Engineer: The target is the UPF0235 protein E6J72_11865 from a Deltaproteobacteria bacterium, possibly just one domain of it: MTAGDVKRAVLHVRVVPRAARAALTRDQAGRWRAHVTAPPIDGAANRALVALLADRLGLPKRAFALLRGERGRDKIVAVEGASAAEIDTRLGDVVSRVDKTPRRG

The starting binder is a nanobody, numbered sequentially along its chain: QVQLVESGGGLVQAGGSLRLSCAASRSTVRFFLMGWYRQAPGKQRELVADITDDGRTIYADSVKGRFTIARDNAKNTAYLQMNSLKPEDTAVYYCNAHRWPPNNGGLWGQGTQVTVSS

Modelled complex:
Amino acid sequence: MTAGDVKRAVLHVRVVPRAARAALTRDQAGRWRAHVTAPPIDGAANRALVALLADRLGLPKRAFALLRGERGRDKIVAVEGASAAEIDTRLGDVVSRVDKTPRRG
Amino acid sequence: QVQLVESGGGLVQAGGSLRLSCAASRSTVRFFLMGWYRQAPGKQRELVADITDDGRTIYADSVKGRFTIARDNAKNTAYLQMNSLKPEDTAVYYCNAHRWPPNNGGLWGQGTQVTVSS
């Protein structure tokens, strides 16, 4: 990757705080749900969301900006360093492996 | 320098409608996210509606079914159609927009007053 080559995407994610473990799932409408262990206290759930996305996408935390939903469950997150297609592939692969756990609702 | 200019606010009776517009004043800049916030006296500013450049939307629960956000990318303009207005919709409505690379807060308009009388 050369300087100046930037891939970009916008994610719509619903946060589920106080989860038993961190996980990413899709709801029945195909939207992302981010399960975080953090409580729904200002900043804690948002930081946990960014940490989860960074871990699953293999990107640094600074690649993520929370643009909307600072206080709501519905978040809009800007991502630098990956395209929408790359994100769908990477998160789809992660969800498929995790979806076989007994934690699925 | 880019400015966001809101228009369409005013006084309306409960049950009425208003359409707000937010236009960039001099922009060839493409905003990937545009939206509306509102702030009533003594209240915190709250998100009303957002729309991405590819048409995805978010609405506050309190306005779902009554308000519709739309955008015209060619005109670099966002619209908020507000139907079935209630006195609790009274607030200053602010346009907000983000461009790449995102920064804290994005670009804000100066606000337009919406007052709904009972």
């Amino acid at each position: 990757m050369t300087a100046g080559d930037v891939k970009r995407a916008v994610l719509h994610v619903r946060v589920v705080p106080r989860a038993a473990r961190a996980a990413l799932t899709r709801d029945q409408a195909g939207r992302w749900r981010a399960h975080v262990t953090a409580p729904p206290i200002d900043g804690a759930a948002n930081r946990a969301l960014v940490a989860l996305l960074a871990d699953r996408l293999g990107l640094p935390k600074r690649a993520f900006a929370l643009l909307r939903g600072e206080r709501g469950r519905d978040k809009i997150v800007a991502v630098e360093g990956a395209s929408a297609a790359e994100i769908d592939t990477r998160l789809g692969d992660v969800v498929s492996r995790v979806d076989k756990t007994p934690r699925r609702g | 320098q880019v400015q966001l200019v809101e228009s369409g606010g005013g006084l309306v009776q409960a049950g009425g409608s208003l359409r707000l517009s937010c236009a960039a004043s001099r922009s060839t800049v493409r905003f990937f996210l545009m939206g509306w916030y509102r702030q009533a006296p003594g209240k915190q500013r709250e998100l009303v509606a957002d729309i991405t450049d590819d048409g995805r939307t978010i609405y506050a629960d309190s306005v779902k079914g009554r308000f519709t956000i739309a955008r015209d990318n060619a005109k670099n303009t966002a619209y908020l159609q507000m139907n079935s207005l209630k006195p609790e919709d009274t607030a200053v409505y602010y346009c907000n927009a983000h461009r790449w690379p995102p920064n804290n807060g994005g670009l804000w308009g100066q606000g337009t007053q919406v007052t709904v009388s009972s």

Where does it sit?

Analyst: On the target's strands, around Arg8 to His12, Ala65 to Arg68 and Ile76 to Glu80. The binder's Phe32, Leu33 and Ile58 cover a hydrophobic patch of target Val10, Leu67 and Ile76, while its Trp100 lies against target Arg8, Ala9, Ala78 and Glu80. Every structure and outcome here is computed, and none is measured. Each step is compared with the reference, the best design so far.

Engineer: Binder Asp50, in CDR2, forms a salt bridge with target Arg68. Would binding be better or worse after Asp50Ser?

Analyst: Worse, the prediction says. No reliable pose emerges. Serine is short and neutral, so the lost charge pairing is a likely cause.

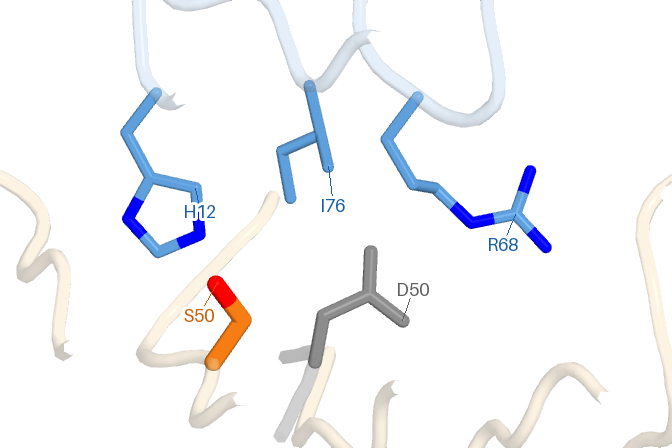
Asp50Ser with target His12, Arg68 and Ile76; in the close-ups, the old side chain is gray, the new one orange and target residues blue. Dashes in these pictures mark polar contacts in a single prediction; the description keeps to bonds found in a majority of the models.

Engineer: Binder Pro102, in CDR3, rests against target Ala65. Is the Pro102Thr version a better binder than the reference?

Analyst: No, they're predicted to be on par. Threonine hydrogen-bonds to target Glu80, with a backbone bond as well, which may offset losing proline's packing and rigidity. The reference stays.

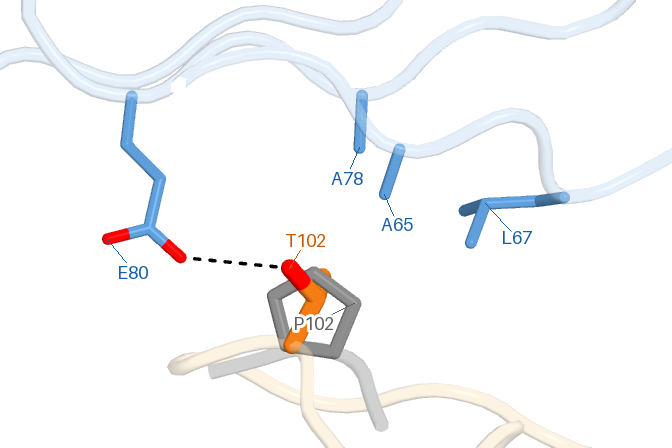
Pro102Thr with target Ala65, Leu67, Ala78 and Glu80.

Engineer: Back to binder Asp50 and its bridge to target Arg68. Would I regret ordering Asp50Val?

Analyst: Not really; predicted binding is about unchanged. But valine makes no lasting target contact, and the nanobody docks differently. That other pose may make up for the lost bridge, so this doesn't show that the original pose can spare it. We stay with aspartate.

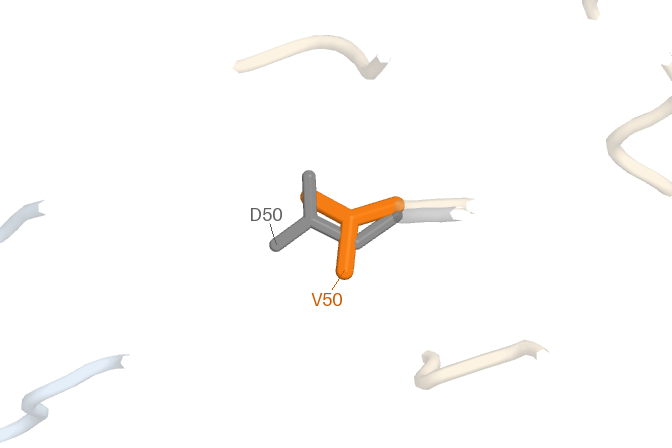
Asp50Val, with the old binder laid onto the new pose and no target residue close enough to draw.

Engineer: Binder Gly35, in CDR1, has no stable contact with the target. Does Gly35Tyr leave the target bound more firmly?

Analyst: No, far less firmly in the prediction, and the complex has no convincing pose. Where glycine has no side chain, a large ring probably crowds the binder's own residues or the nearby target surface.

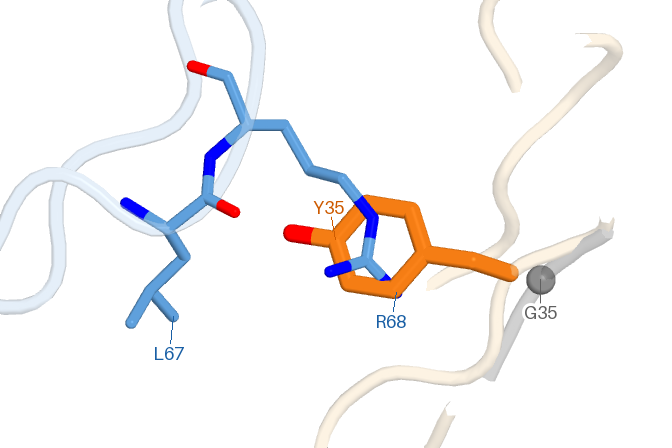
Gly35Tyr laid onto the earlier design's pose, with target Leu67 and Arg68.

Engineer: Binder Pro101, in CDR3, only grazes target Glu80. Your call on Pro101Tyr: keep, cut or indifferent?

Analyst: Cut; predicted binding worsens sharply, with no dependable pose. So slight a contact doesn't explain that. Proline restricts the backbone, and it may hold the loop in the shape that presents binder Trp100.

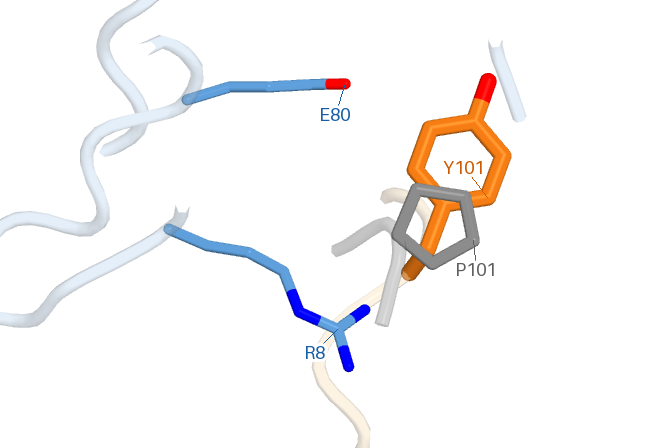
Pro101Tyr with target Arg8 and Glu80.

Engineer: And its neighbour Pro102, which lies on target Ala65? Better or worse after Pro102Arg?

Analyst: Worse, going by the prediction, and the docking is uncertain. Arginine could in principle pair with target Glu80, but a long, flexible side chain may suit this spot poorly, and target Arg62 carries a like charge nearby.

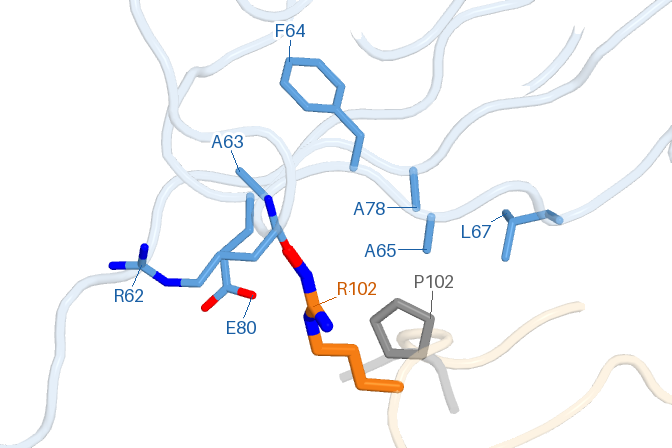
Pro102Arg with target Arg62, Ala65, Leu67 and Glu80 among the residues drawn.

Engineer: Asp50Gln puts an amide where the binder has its salt bridge to target Arg68. Does that version beat the reference?

Analyst: No, it's predicted to be a poorer binder, with no trustworthy pose. Glutamine can hydrogen-bond but has no charge, so polarity alone seems insufficient here.

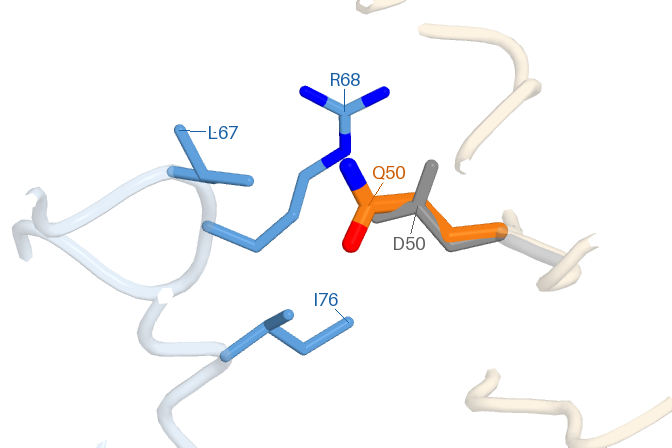
Asp50Gln laid onto the earlier design's pose, with target Leu67, Arg68 and Ile76.

Engineer: Binder His98, in CDR3, just brushes target Leu67. Is His98Val an order I'd regret?

Analyst: Not really; binding is expected to stay about level. Valine packs against target Leu67 and the pose shifts. Binder Asp50 gains a hydrogen bond to target His12, binder Arg56 a salt bridge with target Asp88, and binder Pro102 a contact with Leu67. However, binder Leu33 loses its hold on Leu67. The changes appear to cancel, and the reference stands.

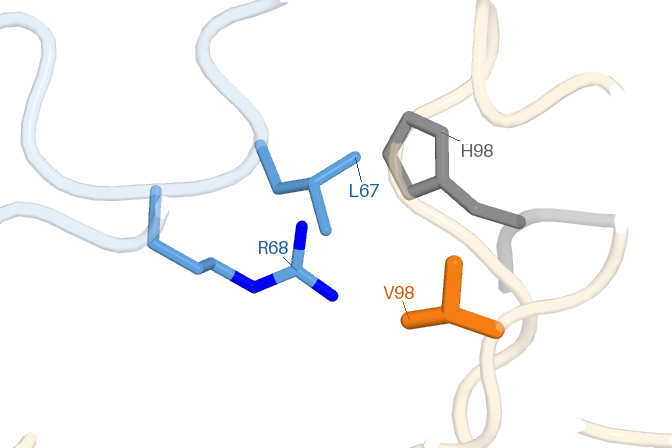
His98Val with target Leu67 and Arg68.

Engineer: Same histidine, same faint contact with target Leu67. Does His98Tyr hold the target more firmly?

Analyst: Yes, more firmly, as modelled. Tyrosine packs against target Leu67 and Arg68, and binder Pro102 now meets Leu67 too. A broad ring can cover both a leucine and the aliphatic stem of an arginine, which may be why it gains where the smaller valine only ties. His98Tyr becomes the reference.

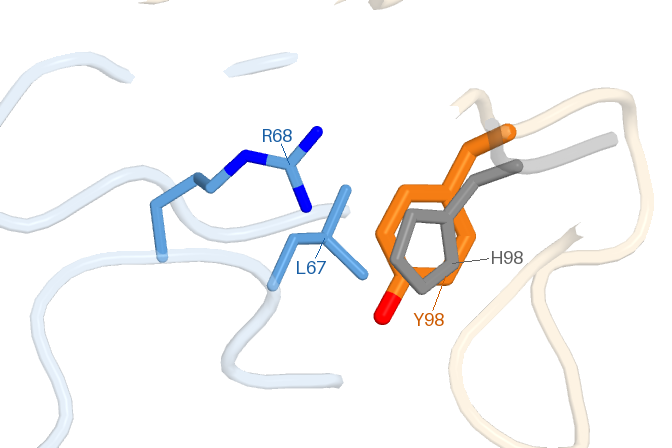
His98Tyr with target Leu67 and Arg68.

Engineer: Next door, binder Ala97 makes no persistent target contact. Keep, cut or indifferent on Ala97Asp?

Analyst: Cut; computed binding falls steeply. Aspartate doesn't engage the target either, and binder Arg56 loses its contact with target His12, which hardly explains so large a drop. This position at the base of CDR3 usually faces into the nanobody, so a buried charge may disturb the loop.

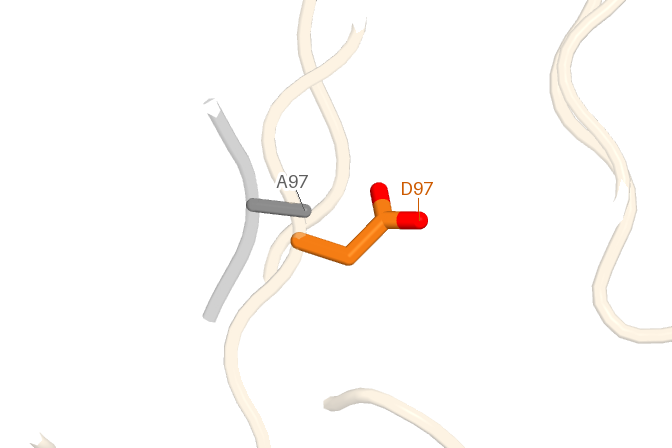
Ala97Asp, with no target residue close enough to draw.

Engineer: In this reference, binder Asp50 packs against target Arg68 and Ile76 as well as forming its salt bridge. Better or worse after Asp50Pro?

Analyst: Much worse, by the prediction. Proline retains only the Ile76 contact, and the pose moves. Binder Leu47 picks up target Ile76, but binder Leu33, Arg56 and Ile58 lose target Arg68, His12 and Ile76, respectively. Besides removing the charge, proline probably distorts the binder's strand.

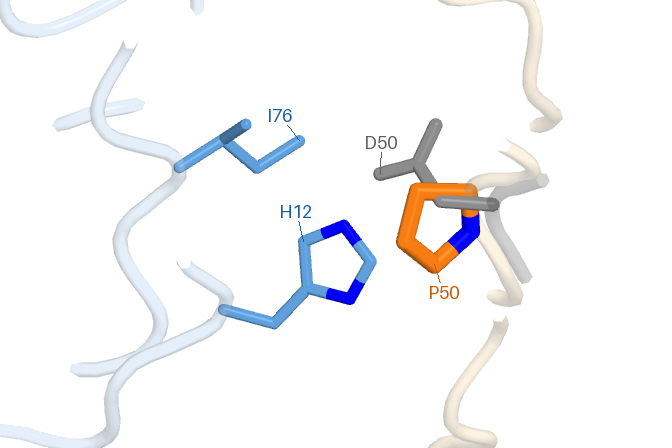
Asp50Pro, with the old binder laid onto the new pose and target His12 and Ile76 drawn.

Engineer: Binder Pro102 now sits against target Leu67. On this background, is Pro102Thr the better binder?

Analyst: No, it's predicted to be poorer. Threonine still packs against Leu67, but its earlier hydrogen bonds to target Glu80 are absent, so perhaps nothing repays the loss of the rigid ring. A mutation that is neutral in one design can cost something in another.

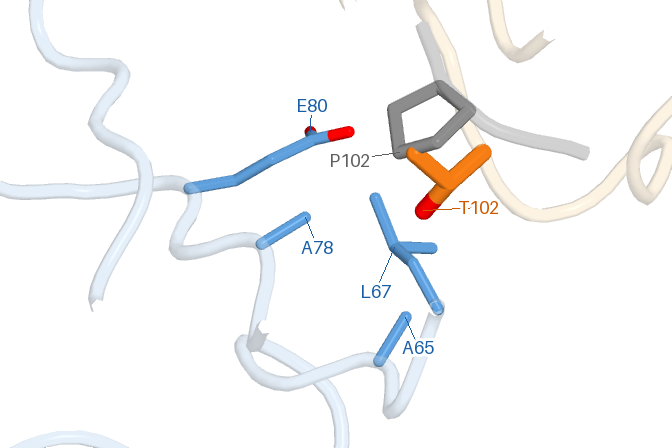
Pro102Thr in the Tyr98 design, with target Ala65, Leu67, Ala78 and Glu80.

Engineer: Binder Pro101 still makes only glancing contact with target Glu80. Would I regret ordering Pro101Glu?

Analyst: Probably; predicted binding gets far worse, and no clear pose is found. Repulsion from Glu80 could contribute, but neutral tyrosine also does badly, so losing proline's backbone constraint is the likelier shared cause.

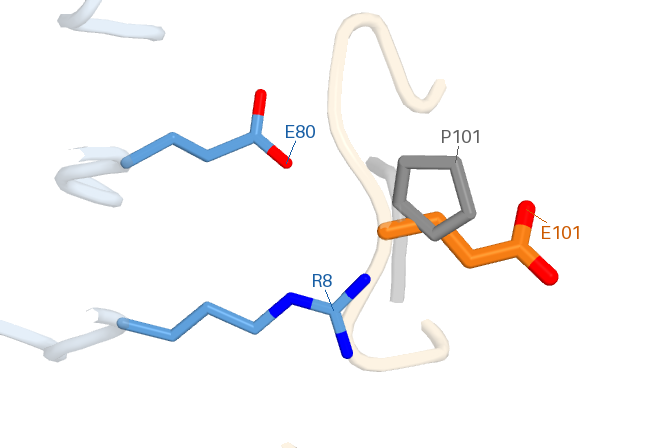
Pro101Glu laid onto the earlier design's pose, with target Arg8 and Glu80.

Engineer: With Tyr98 in place, binder Asp50 bridges to target Arg68 and lies against Ile76. Does Asp50Val give a firmer hold here?

Analyst: No, a looser one is predicted. Valine scarcely reaches Ile76, and the pose shifts. Binder Phe32 trades target Leu67 for Arg8, and binder Leu33 loses target Arg68 and Ile76. Binder Leu47 gains target Ile76 and binder Thr52 gains target Val10, apparently without making up the difference. The salt bridge seems to help keep the surrounding packing in register.

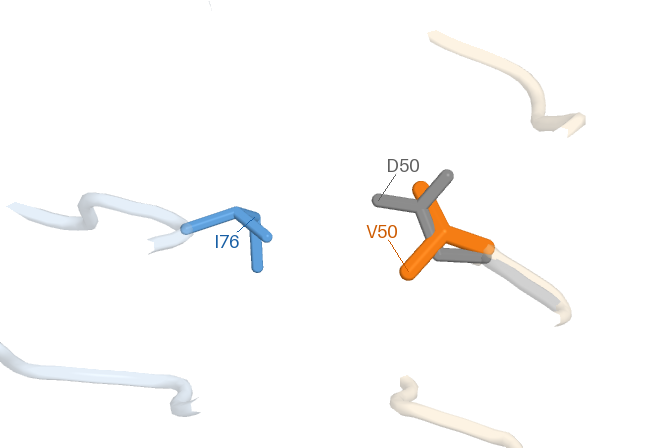
Asp50Val in the Tyr98 design, with the old binder laid onto the new pose and target Ile76 drawn.

Engineer: Binder Thr52, in CDR2, lightly touches target Val10 and His12. What's the call on Thr52Ile?

Analyst: Keep; predicted binding improves. Isoleucine packs against target Val10, although binder Arg56 gives up its contact with target His12. Isoleucine is branched like threonine but longer and nonpolar, which plausibly suits the valine better. The reference now carries His98Tyr+Thr52Ile.

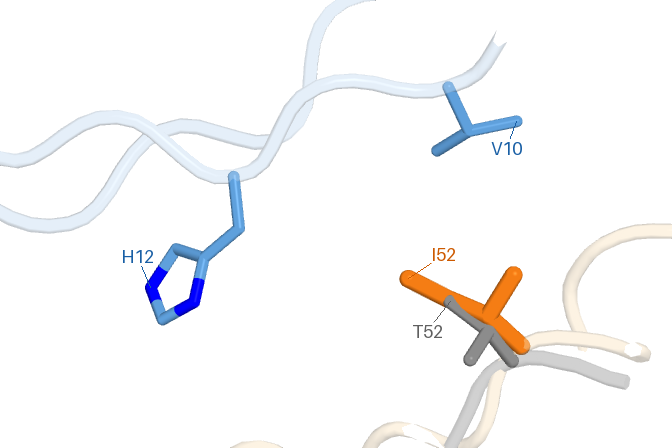
Thr52Ile with target Val10 and His12.

Engineer: Would binding be better or worse after Pro101Thr, at the binder proline that skims target Glu80?

Analyst: Far worse, in the prediction, again without a credible pose. Aromatic, acidic and small polar replacements all fare badly, which points to proline's effect on loop shape.

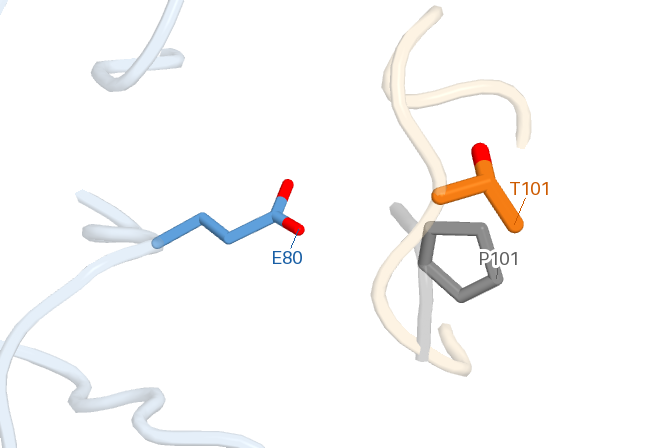
Pro101Thr with target Glu80.

Engineer: Binder Pro102 remains against target Leu67. Does the Pro102Trp version outdo the reference?

Analyst: No, it's expected to bind less well. Tryptophan spreads over target Phe64, Ala65, Ala78 and Glu80 but leaves Leu67. The wider contact apparently doesn't repay the loss of proline's compact fit and stiffness, so the reference stays.

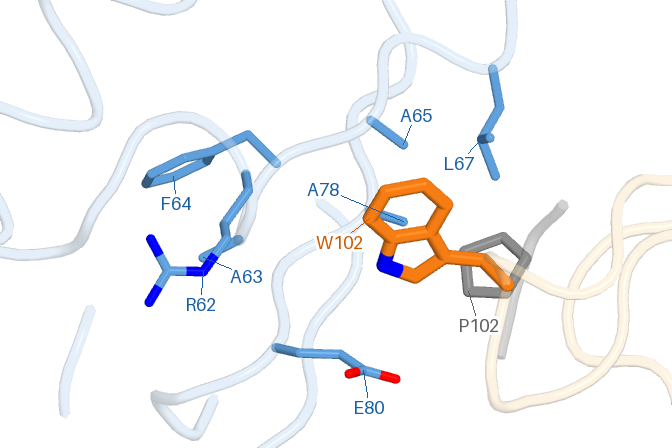
Pro102Trp with target Phe64, Ala65, Leu67, Ala78 and Glu80 among the residues drawn.

Engineer: Which design is best overall?

Analyst: His98Tyr+Thr52Ile, predicted to bind far better than the start, with moderate confidence in its modelled interface. Its sequence is: QVQLVESGGGLVQAGGSLRLSCAASRSTVRFFLMGWYRQAPGKQRELVADIIDDGRTIYADSVKGRFTIARDNAKNTAYLQMNSLKPEDTAVYYCNAYRWPPNNGGLWGQGTQVTVSS

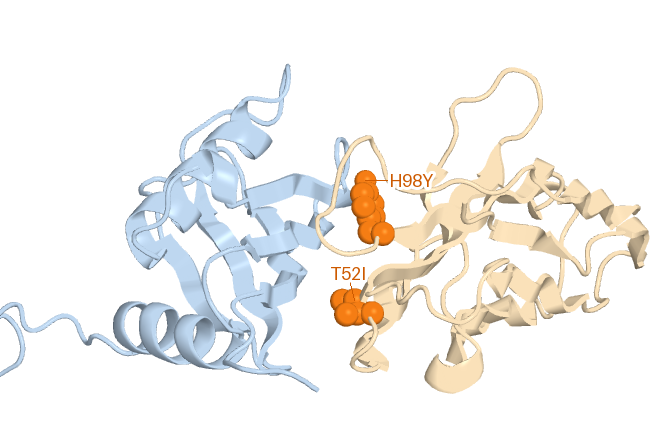
The whole final complex, with the target pale blue, the binder pale orange and the side chains that differ from the start as orange spheres.

Engineer: So what does this target want from a binder?

Analyst: The predictions favor nonpolar cover for its strands, with an acid facing its Arg68. Binder Asp50 supplies that charge, while binder Leu33, Tyr37 and Leu47 pack around the arginine and Asn96 hydrogen-bonds to it. Target Leu67 is covered by binder Phe32, Leu33, Pro102 and an aromatic ring at 98. Target Val10 suits a branched hydrophobe at binder position 52, and its backbone takes a hydrogen bond from binder Arg56. Binder Ile58 covers target His12 and Ile76, and binder Trp100 spans target Arg8 to Val10, Ala78 and Glu80.

Both predicted gains come from turning a marginal contact into real packing with a larger, more hydrophobic side chain. On the binder, the predictions argue against removing the charge at 50, adding bulk at Gly35, putting an acid at Ala97, or replacing Pro102 or, especially, Pro101. Residues that make little or no contact with the target may still give the binder the shape it needs.